# Minibinder mutations against a MerR family transcriptional regulator

A helical tyrosine, set among arginines and a few hydrophobic side chains, marks the binding site on this target, a MerR family transcriptional regulator from Chloroflexota.

Target sequence: METGLTIQQVAQQTGLSIDTLRYYERIKLLEPIGRAQNGHRRYTQHDLAWIDLLIRLRNTGMPRAQMVRFAQLRRQGSATLTERRLMLEQHQHSLERHMQELEQHMAELQQKIARIKEREEQRDAASHAAHDFGQSEAAVVASDLETT

Starting design, a minibinder of 93 residues: MSPIEREAERIVRRMERLVRRMERLVRRIRRLPRGSRRRRRLRRRVRRLLARLDRLFLRMMQLTQPPAVVRRYEPRLIRLARERDEIDDQANQ

Modelled complex:
């Protein structure tokens, strides 16, 4: 009995292309995947959990060389647990620095938005003063339609 | 071009040349009788070239690749990995 997922099923579940999965095996991000008697790859649940972690590391910007090194250490088992933890902590620190940079950019953007809103209020106050000297009041209905 | 980009281009072009050579060898293998001495010789040659290609995949990963280098070369590497598997399958039929 051959258990596990086919490469097509893994591609569908992970969003990776079949060619990308083969490439990951070639560059040693994945260990050679076990094969059924017909020669087709069969992915275990352990393979899927590992692929999920690889995708997360890739999406958060870990360099390919570090991902390959992490995979090499993983294959050595519990003897490398400390080194693997340190690699993930280093990656975490890099992400924390990037988040701090984004927070600064967000604060700068928020200040710019607030300034523009202030200028809009000043513009609108001047317009209402000009409009009160002889303007119709038809705009009230239109403003209700724009508040969503 | 940066030194890393130059080295990456050199490696990938070498890989592409190996694939083209192996494709030609596999076409010759398929025309030869099963079990012939010449067919066995060519299959051994293809296996040696596949091993060389596999080492080049790993050498490419030893380069420190900034994101721009990954974007430029990873699609070619993914294609080469597919072609590598196709050659291996065809040579072992």
């Amino acid at each position: 009995m051959e258990t596990g997922l086919t490469i097509q099923q893994v591609a569908q579940q992970t969003g990776l292309s079949i060619d990308t999965l083969r490439y990951y095996e070639r560059i040693k991000l994945l260990e050679p995947i076990g094969r059924a008697q017909n020669g087709h790859r069969r992915y275990t649940q352990h393979d899927l959990a590992w692929i999920d972690l690889l995708i997360r590391l890739r999406n958060t910007g870990m360099p390919r060389a570090q991902m390959v090194r992490f995979a090499q250490l993983r294959r050595q088992g519990s003897a490398t647990l400390t080194e693997r933890r340190l690699m993930l902590e280093q990656h975490q620190h890099s992400l924390e620095r990037h988040m701090q940079e984004l927070e600064q950019h967000m604060a700068e953007l928020q200040q710019k938005i607030a300034r523009i809103k202030e200028r809009e209020e000043q513009r609108d106050a001047a317009s209402h003063a000009a409009h009160d000297f002889g303007q119709s009041e038809a705009a009230v209905v239109a403003s209700d339609l724009e508040t969503t | 071009m940066s030194p890393i980009e130059r080295e990456a281009e050199r490696i990938v072009r070498r890989m592409e040349r190996l694939v083209r050579r192996m494709e030609r060898l596999v076409r010759r293998i398929r025309r030869l009788p099963r079990g012939s001495r010449r067919r066995r010789r060519l299959r051994r040659r293809v296996r040696r070239l596949l091993a060389r290609l596999d080492r080049l995949f790993l050498r490419m990963m030893q380069l420190t690749q900034p994101p721009a280098v990954v974007r430029r070369y990873e699609p070619r590497l993914i294609r080469l990995a597919r072609e590598r598997d196709e050659i291996d399958d065809q040579a072992n039929q």

All structures and binding changes described here come from computation, not from laboratory measurement. The binder meets the target through its second and third helices, and every mutation is made in the binder, on the best design so far.

## 1. Glu74 to Val

Glu74, on the third helix, rests against the target's Tyr23 and forms a salt bridge with its Arg64. Mutating it to Val produces much weaker predicted binding. The binder can no longer be placed reliably, possibly because valine cannot pair with the arginine.

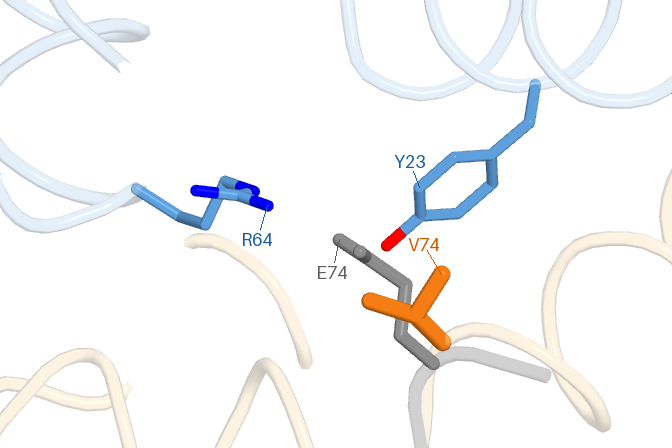
Glu74 to Val, overlaid on the earlier pose, with the old side chain gray, the new one orange and the target's Tyr23 and Arg64 blue. Dashes in these pictures mark polar contacts in a single prediction; only those that persist from model to model count as bonds in the text.

## 2. Arg84 to Asp

Arg84, on the third helix, lies against the target's Arg26 despite their shared positive charge. The prediction is that Asp weakens binding greatly. No dependable pose emerges, although charge alone would favor the swap. The long side chain's packing may matter more, or another acid beside the binder's Asp85 may be unfavorable.

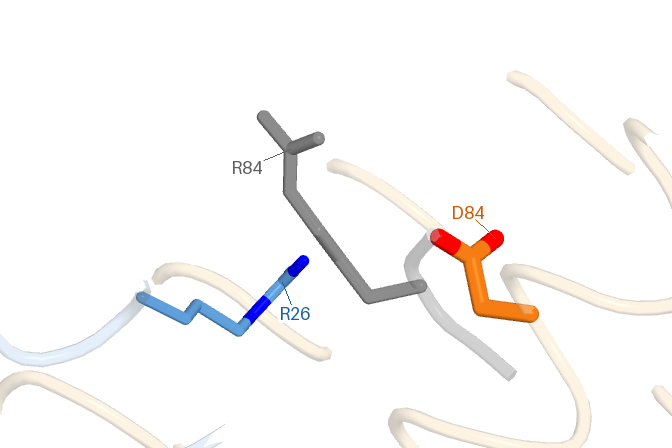
Arg84 to Asp, with the target's Arg26.

## 3. Glu74 to Asn

Glu74, which contacts the target's Tyr23 and Arg64, now becomes Asn. This form is predicted to perform far worse than the best design so far. Its placement is uncertain, suggesting that a shorter, neutral amide cannot replace the carboxylate.

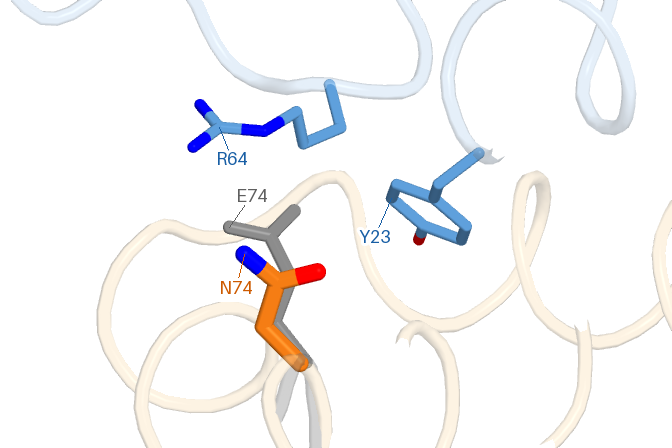
Glu74 to Asn, overlaid on the earlier pose, with the target's Tyr23 and Arg64.

## 4. Phe57 to Asp

Phe57, on the second helix, sits against the target's Tyr23, Arg26 and Ile27. Asp here produces much weaker computed binding. The model settles on no convincing arrangement, probably because a small charged group replaces a ring that covered largely nonpolar surface.

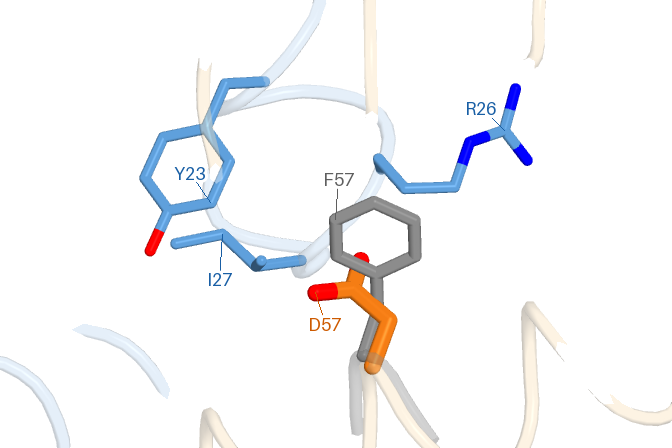
Phe57 to Asp, overlaid on the earlier pose, with the target's Tyr23, Arg26 and Ile27.

## 5. Asp85 to Met

Asp85, on the third helix, forms salt bridges with the target's Arg26 and Arg41. Met is expected to weaken binding severely. The pose becomes unreliable, most likely because methionine offers these arginines no opposite charge.

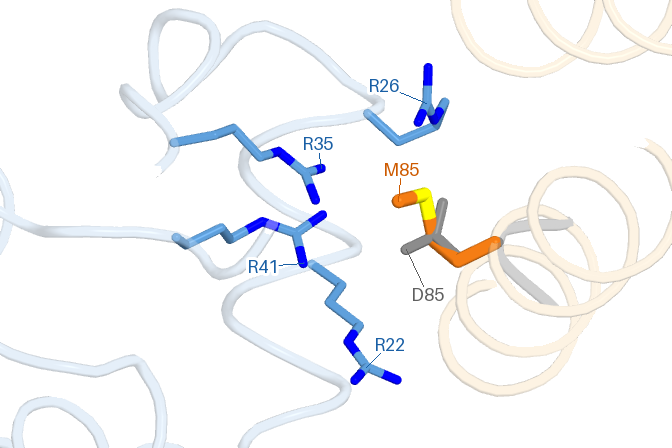
Asp85 to Met, overlaid on the earlier pose, with the target's Arg22, Arg26, Arg35 and Arg41.

## 6. Arg82 to Lys

Arg82, on the third helix, touches the target's Asp19 and forms a salt bridge with it. The Lys form is predicted to perform on a par with the best design so far. Lysine keeps both interactions, so either positive side chain seems to serve. Elsewhere, the binder's Phe57 and Leu58 lose contact with the target's Ile27, and Leu58 also with its Lys28. The mutation is not kept.

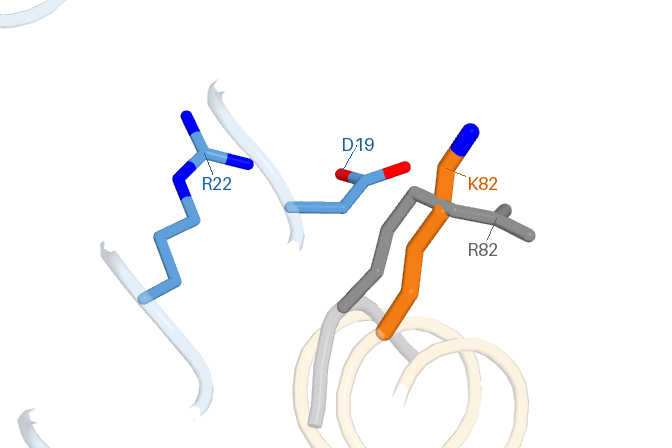
Arg82 to Lys, with the target's Asp19 and Arg22.

## 7. Leu58 to Met

Leu58, on the second helix, leans on the target's Ile27 and Lys28. Met produces tighter predicted binding. It touches the same residues, while the binder's Ala81 gains contact with the target's Arg26. The flexible, unbranched chain may fit more easily, though the contacts do not settle the reason. Met58 is carried forward.

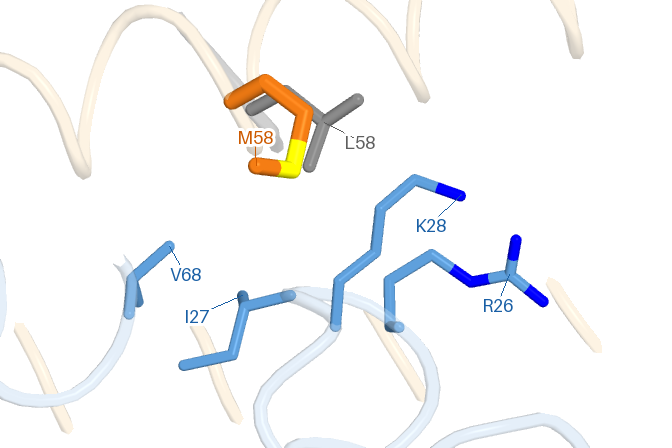
Leu58 to Met, with the target's Arg26, Ile27, Lys28 and Val68.

## 8. Glu74 to Ala

Glu74, the partner of the target's Tyr23 and Arg64 in the starting design, is shortened to Ala. The prediction is that this weakens binding greatly. As with Val and Asn, the binder has no reliable placement. All of them remove the negative charge and shorten the side chain, so either loss could be responsible.

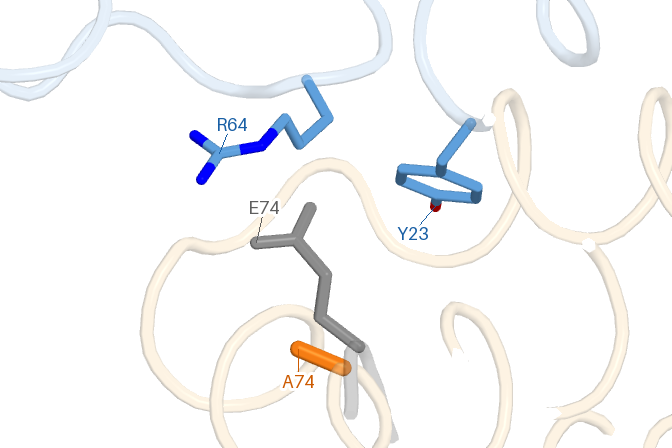
Glu74 to Ala, overlaid on the earlier pose, with the target's Tyr23 and Arg64.

## 9. Leu77 to His

Leu77, on the third helix, lies against the target's Tyr23. The His form is computed to perform far worse than the best design so far. Its pose is doubtful, and a rigid, polar imidazole plausibly suits the tyrosine ring less well than leucine does.

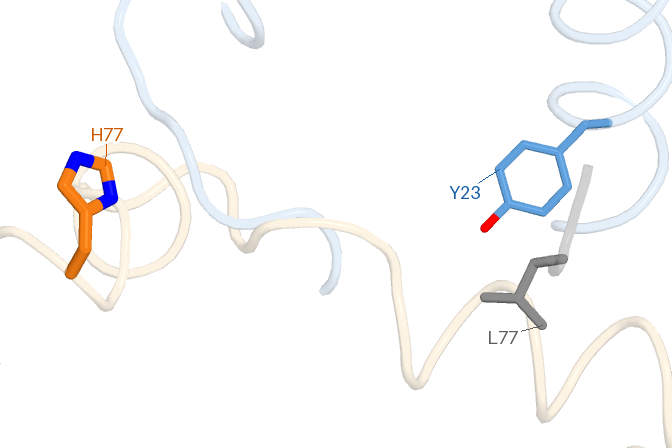
Leu77 to His, overlaid on the earlier pose, with the target's Tyr23.

## 10. Asp54 to Glu

Asp54, on the second helix, contacts the target's Arg26 and forms a salt bridge with it. Glu produces much weaker predicted binding. Yet both interactions persist, and the binder's Met61 gains contact with the target's Arg64. The contacts do not explain this result.

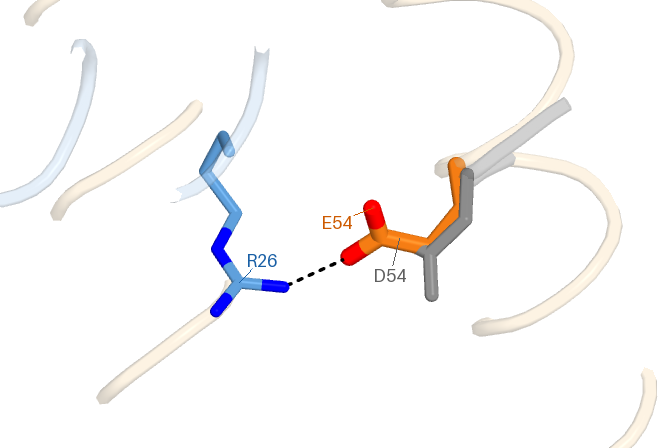
Asp54 to Glu, with the target's Arg26.

## 11. Ile78 to Leu

Ile78, on the third helix, touches the target's Asp19 and Tyr23. Leu is expected to strengthen binding. It keeps these contacts and also reaches the target's Thr20. The binder's Met61 now meets the target's Ala65, and its Ala81 and Asp85 meet the target's Arg22, while Asp54 and Ala81 lose packing against the target's Arg26, and Glu74 against its Tyr23. Moving the branch away from the backbone may let the helix seat better. Leu78 joins Met58 in the best design so far.

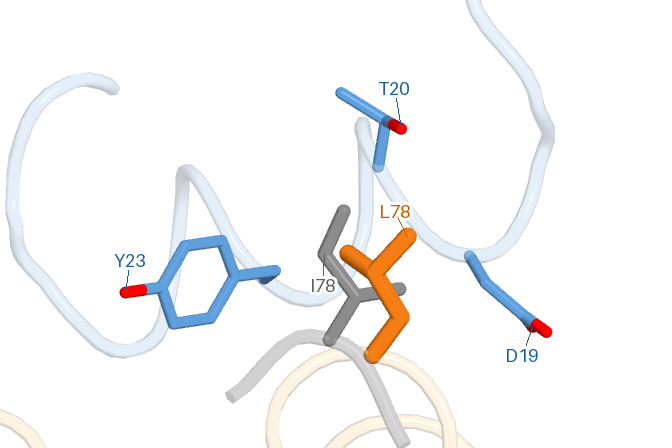
Ile78 to Leu, with the target's Asp19, Thr20 and Tyr23.

## 12. Ala81 to Val

Ala81, on the third helix, sits against the target's Arg22 and Tyr23. The Val form is predicted to perform far worse than the best design so far. Valine keeps those neighbors and adds the target's Asp19 and Arg26, which here probably reflects crowding in a tight space.

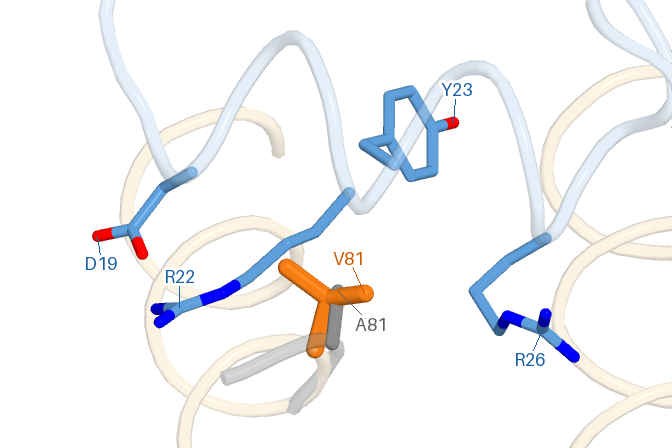
Ala81 to Val, with the target's Asp19, Arg22, Tyr23 and Arg26.

## 13. Val70 to Phe

Val70, on the third helix, touches the target's Arg64. Phe produces tighter computed binding. The ring reaches the target's Tyr23 as well as Arg64, probably filling space that valine left open. The binder's Met61 gains packing and a backbone hydrogen bond with that arginine, and its Gln65 bonds to the arginine's backbone, while Met58 loses the target's Lys28. Phe70 is carried forward with Met58 and Leu78.

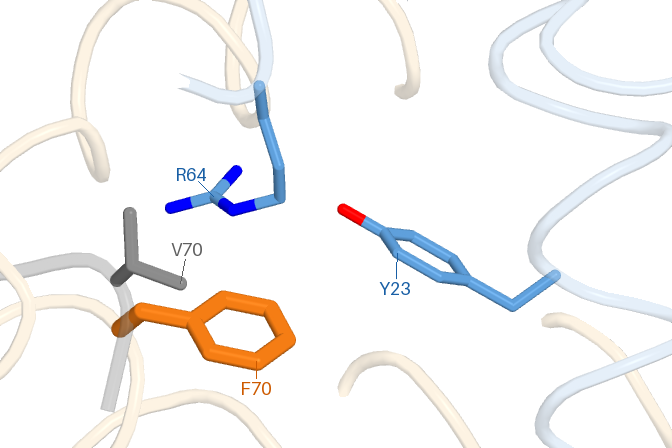
Val70 to Phe, with the target's Tyr23 and Arg64.

## 14. Arg82 to Tyr

Arg82 still forms its salt bridge with the target's Asp19. The prediction is that Tyr weakens binding. Tyrosine only grazes the target's Asp19 and Arg22, and the binder's Met61 loses its hold on the target's Arg64 and Ala65. Since Lys was tolerated, the missing positive charge is the likely cause.

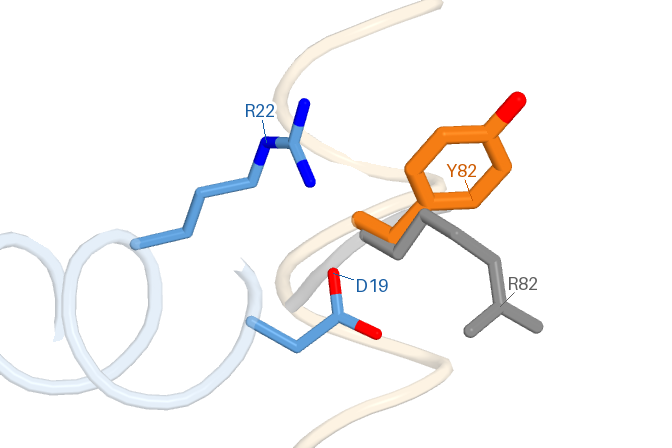
Arg82 to Tyr, with the target's Asp19 and Arg22.

## 15. Ala81 to Ile

Ala81, beside the target's Arg22 and Tyr23, now becomes Ile. This form is expected to perform far worse than the best design so far. Like valine, it also reaches the target's Asp19 and Arg26. The binder's Leu77 and Leu78 lose the target's Tyr23, and Met61 loses its backbone hydrogen bond, suggesting that branched bulk here wedges the helix away.

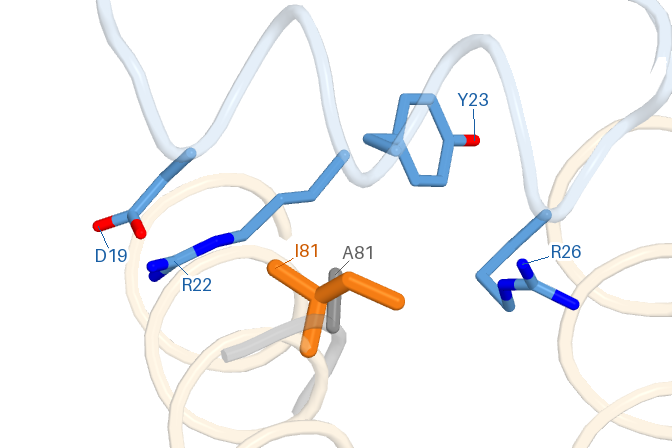
Ala81 to Ile, with the target's Asp19, Arg22, Tyr23 and Arg26.

## 16. Leu78 to Met

In the best design so far, Leu78 contacts the target's Asp19 and Tyr23. Met leaves predicted binding about the same. It keeps both contacts and touches the target's Thr20. Like leucine, and unlike isoleucine, it has no branch next to the backbone, which may explain the tie. Leu78 stays.

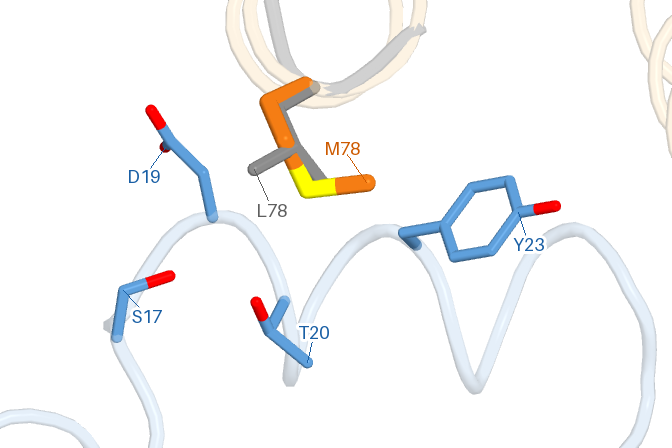
Leu78 to Met, with the target's Ser17, Asp19, Thr20 and Tyr23.

## What the predictions favor

The best design overall combines Leu58 to Met, Ile78 to Leu and Val70 to Phe. It is predicted to bind far better than the starting design, with a confidently modelled interface.

Final design: MSPIEREAERIVRRMERLVRRMERLVRRIRRLPRGSRRRRRLRRRVRRLLARLDRLFMRMMQLTQPPAVFRRYEPRLLRLARERDEIDDQANQ

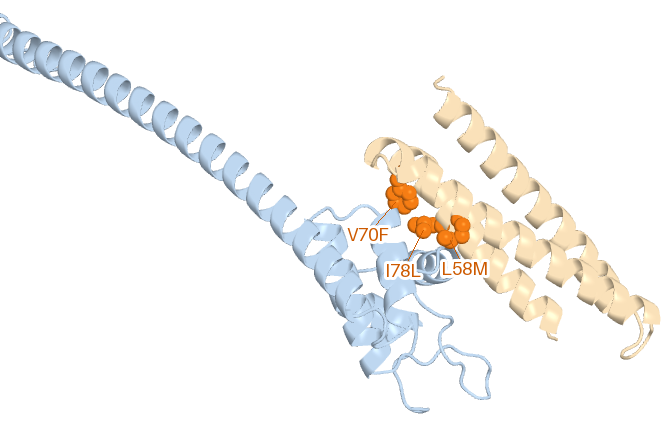
The final complex, with the target pale blue, the binder pale orange and the mutated side chains as orange spheres.

The predictions favor a nonpolar cradle for the target's Tyr23, built from the binder's Phe57, Phe70, Leu77, Leu or Met at 78, and a small Ala81. Beside it, the binder's Met58 and Met61 cover the target's Ile27, while Met61, Thr64 and Gln65 hydrogen bond with the target's Arg64.

Around this core, they favor complementary charges: binder Asp54 for the target's Arg26, Arg or Lys at binder position 82 for its Asp19, and binder Asp85 for its Arg22, Arg35 and Arg41, with binder Asp89 also pairing with Arg35. The binder's Glu74 and Arg84 are worth keeping, although Glu74 makes no clear contact in the final model and Arg84 faces a like charge.

On the binder, the changes to avoid are polar residues at 57 or 77, branched bulk at 81, neutral residues at 74, 82 or 85, Asp at 84 and Glu at 54.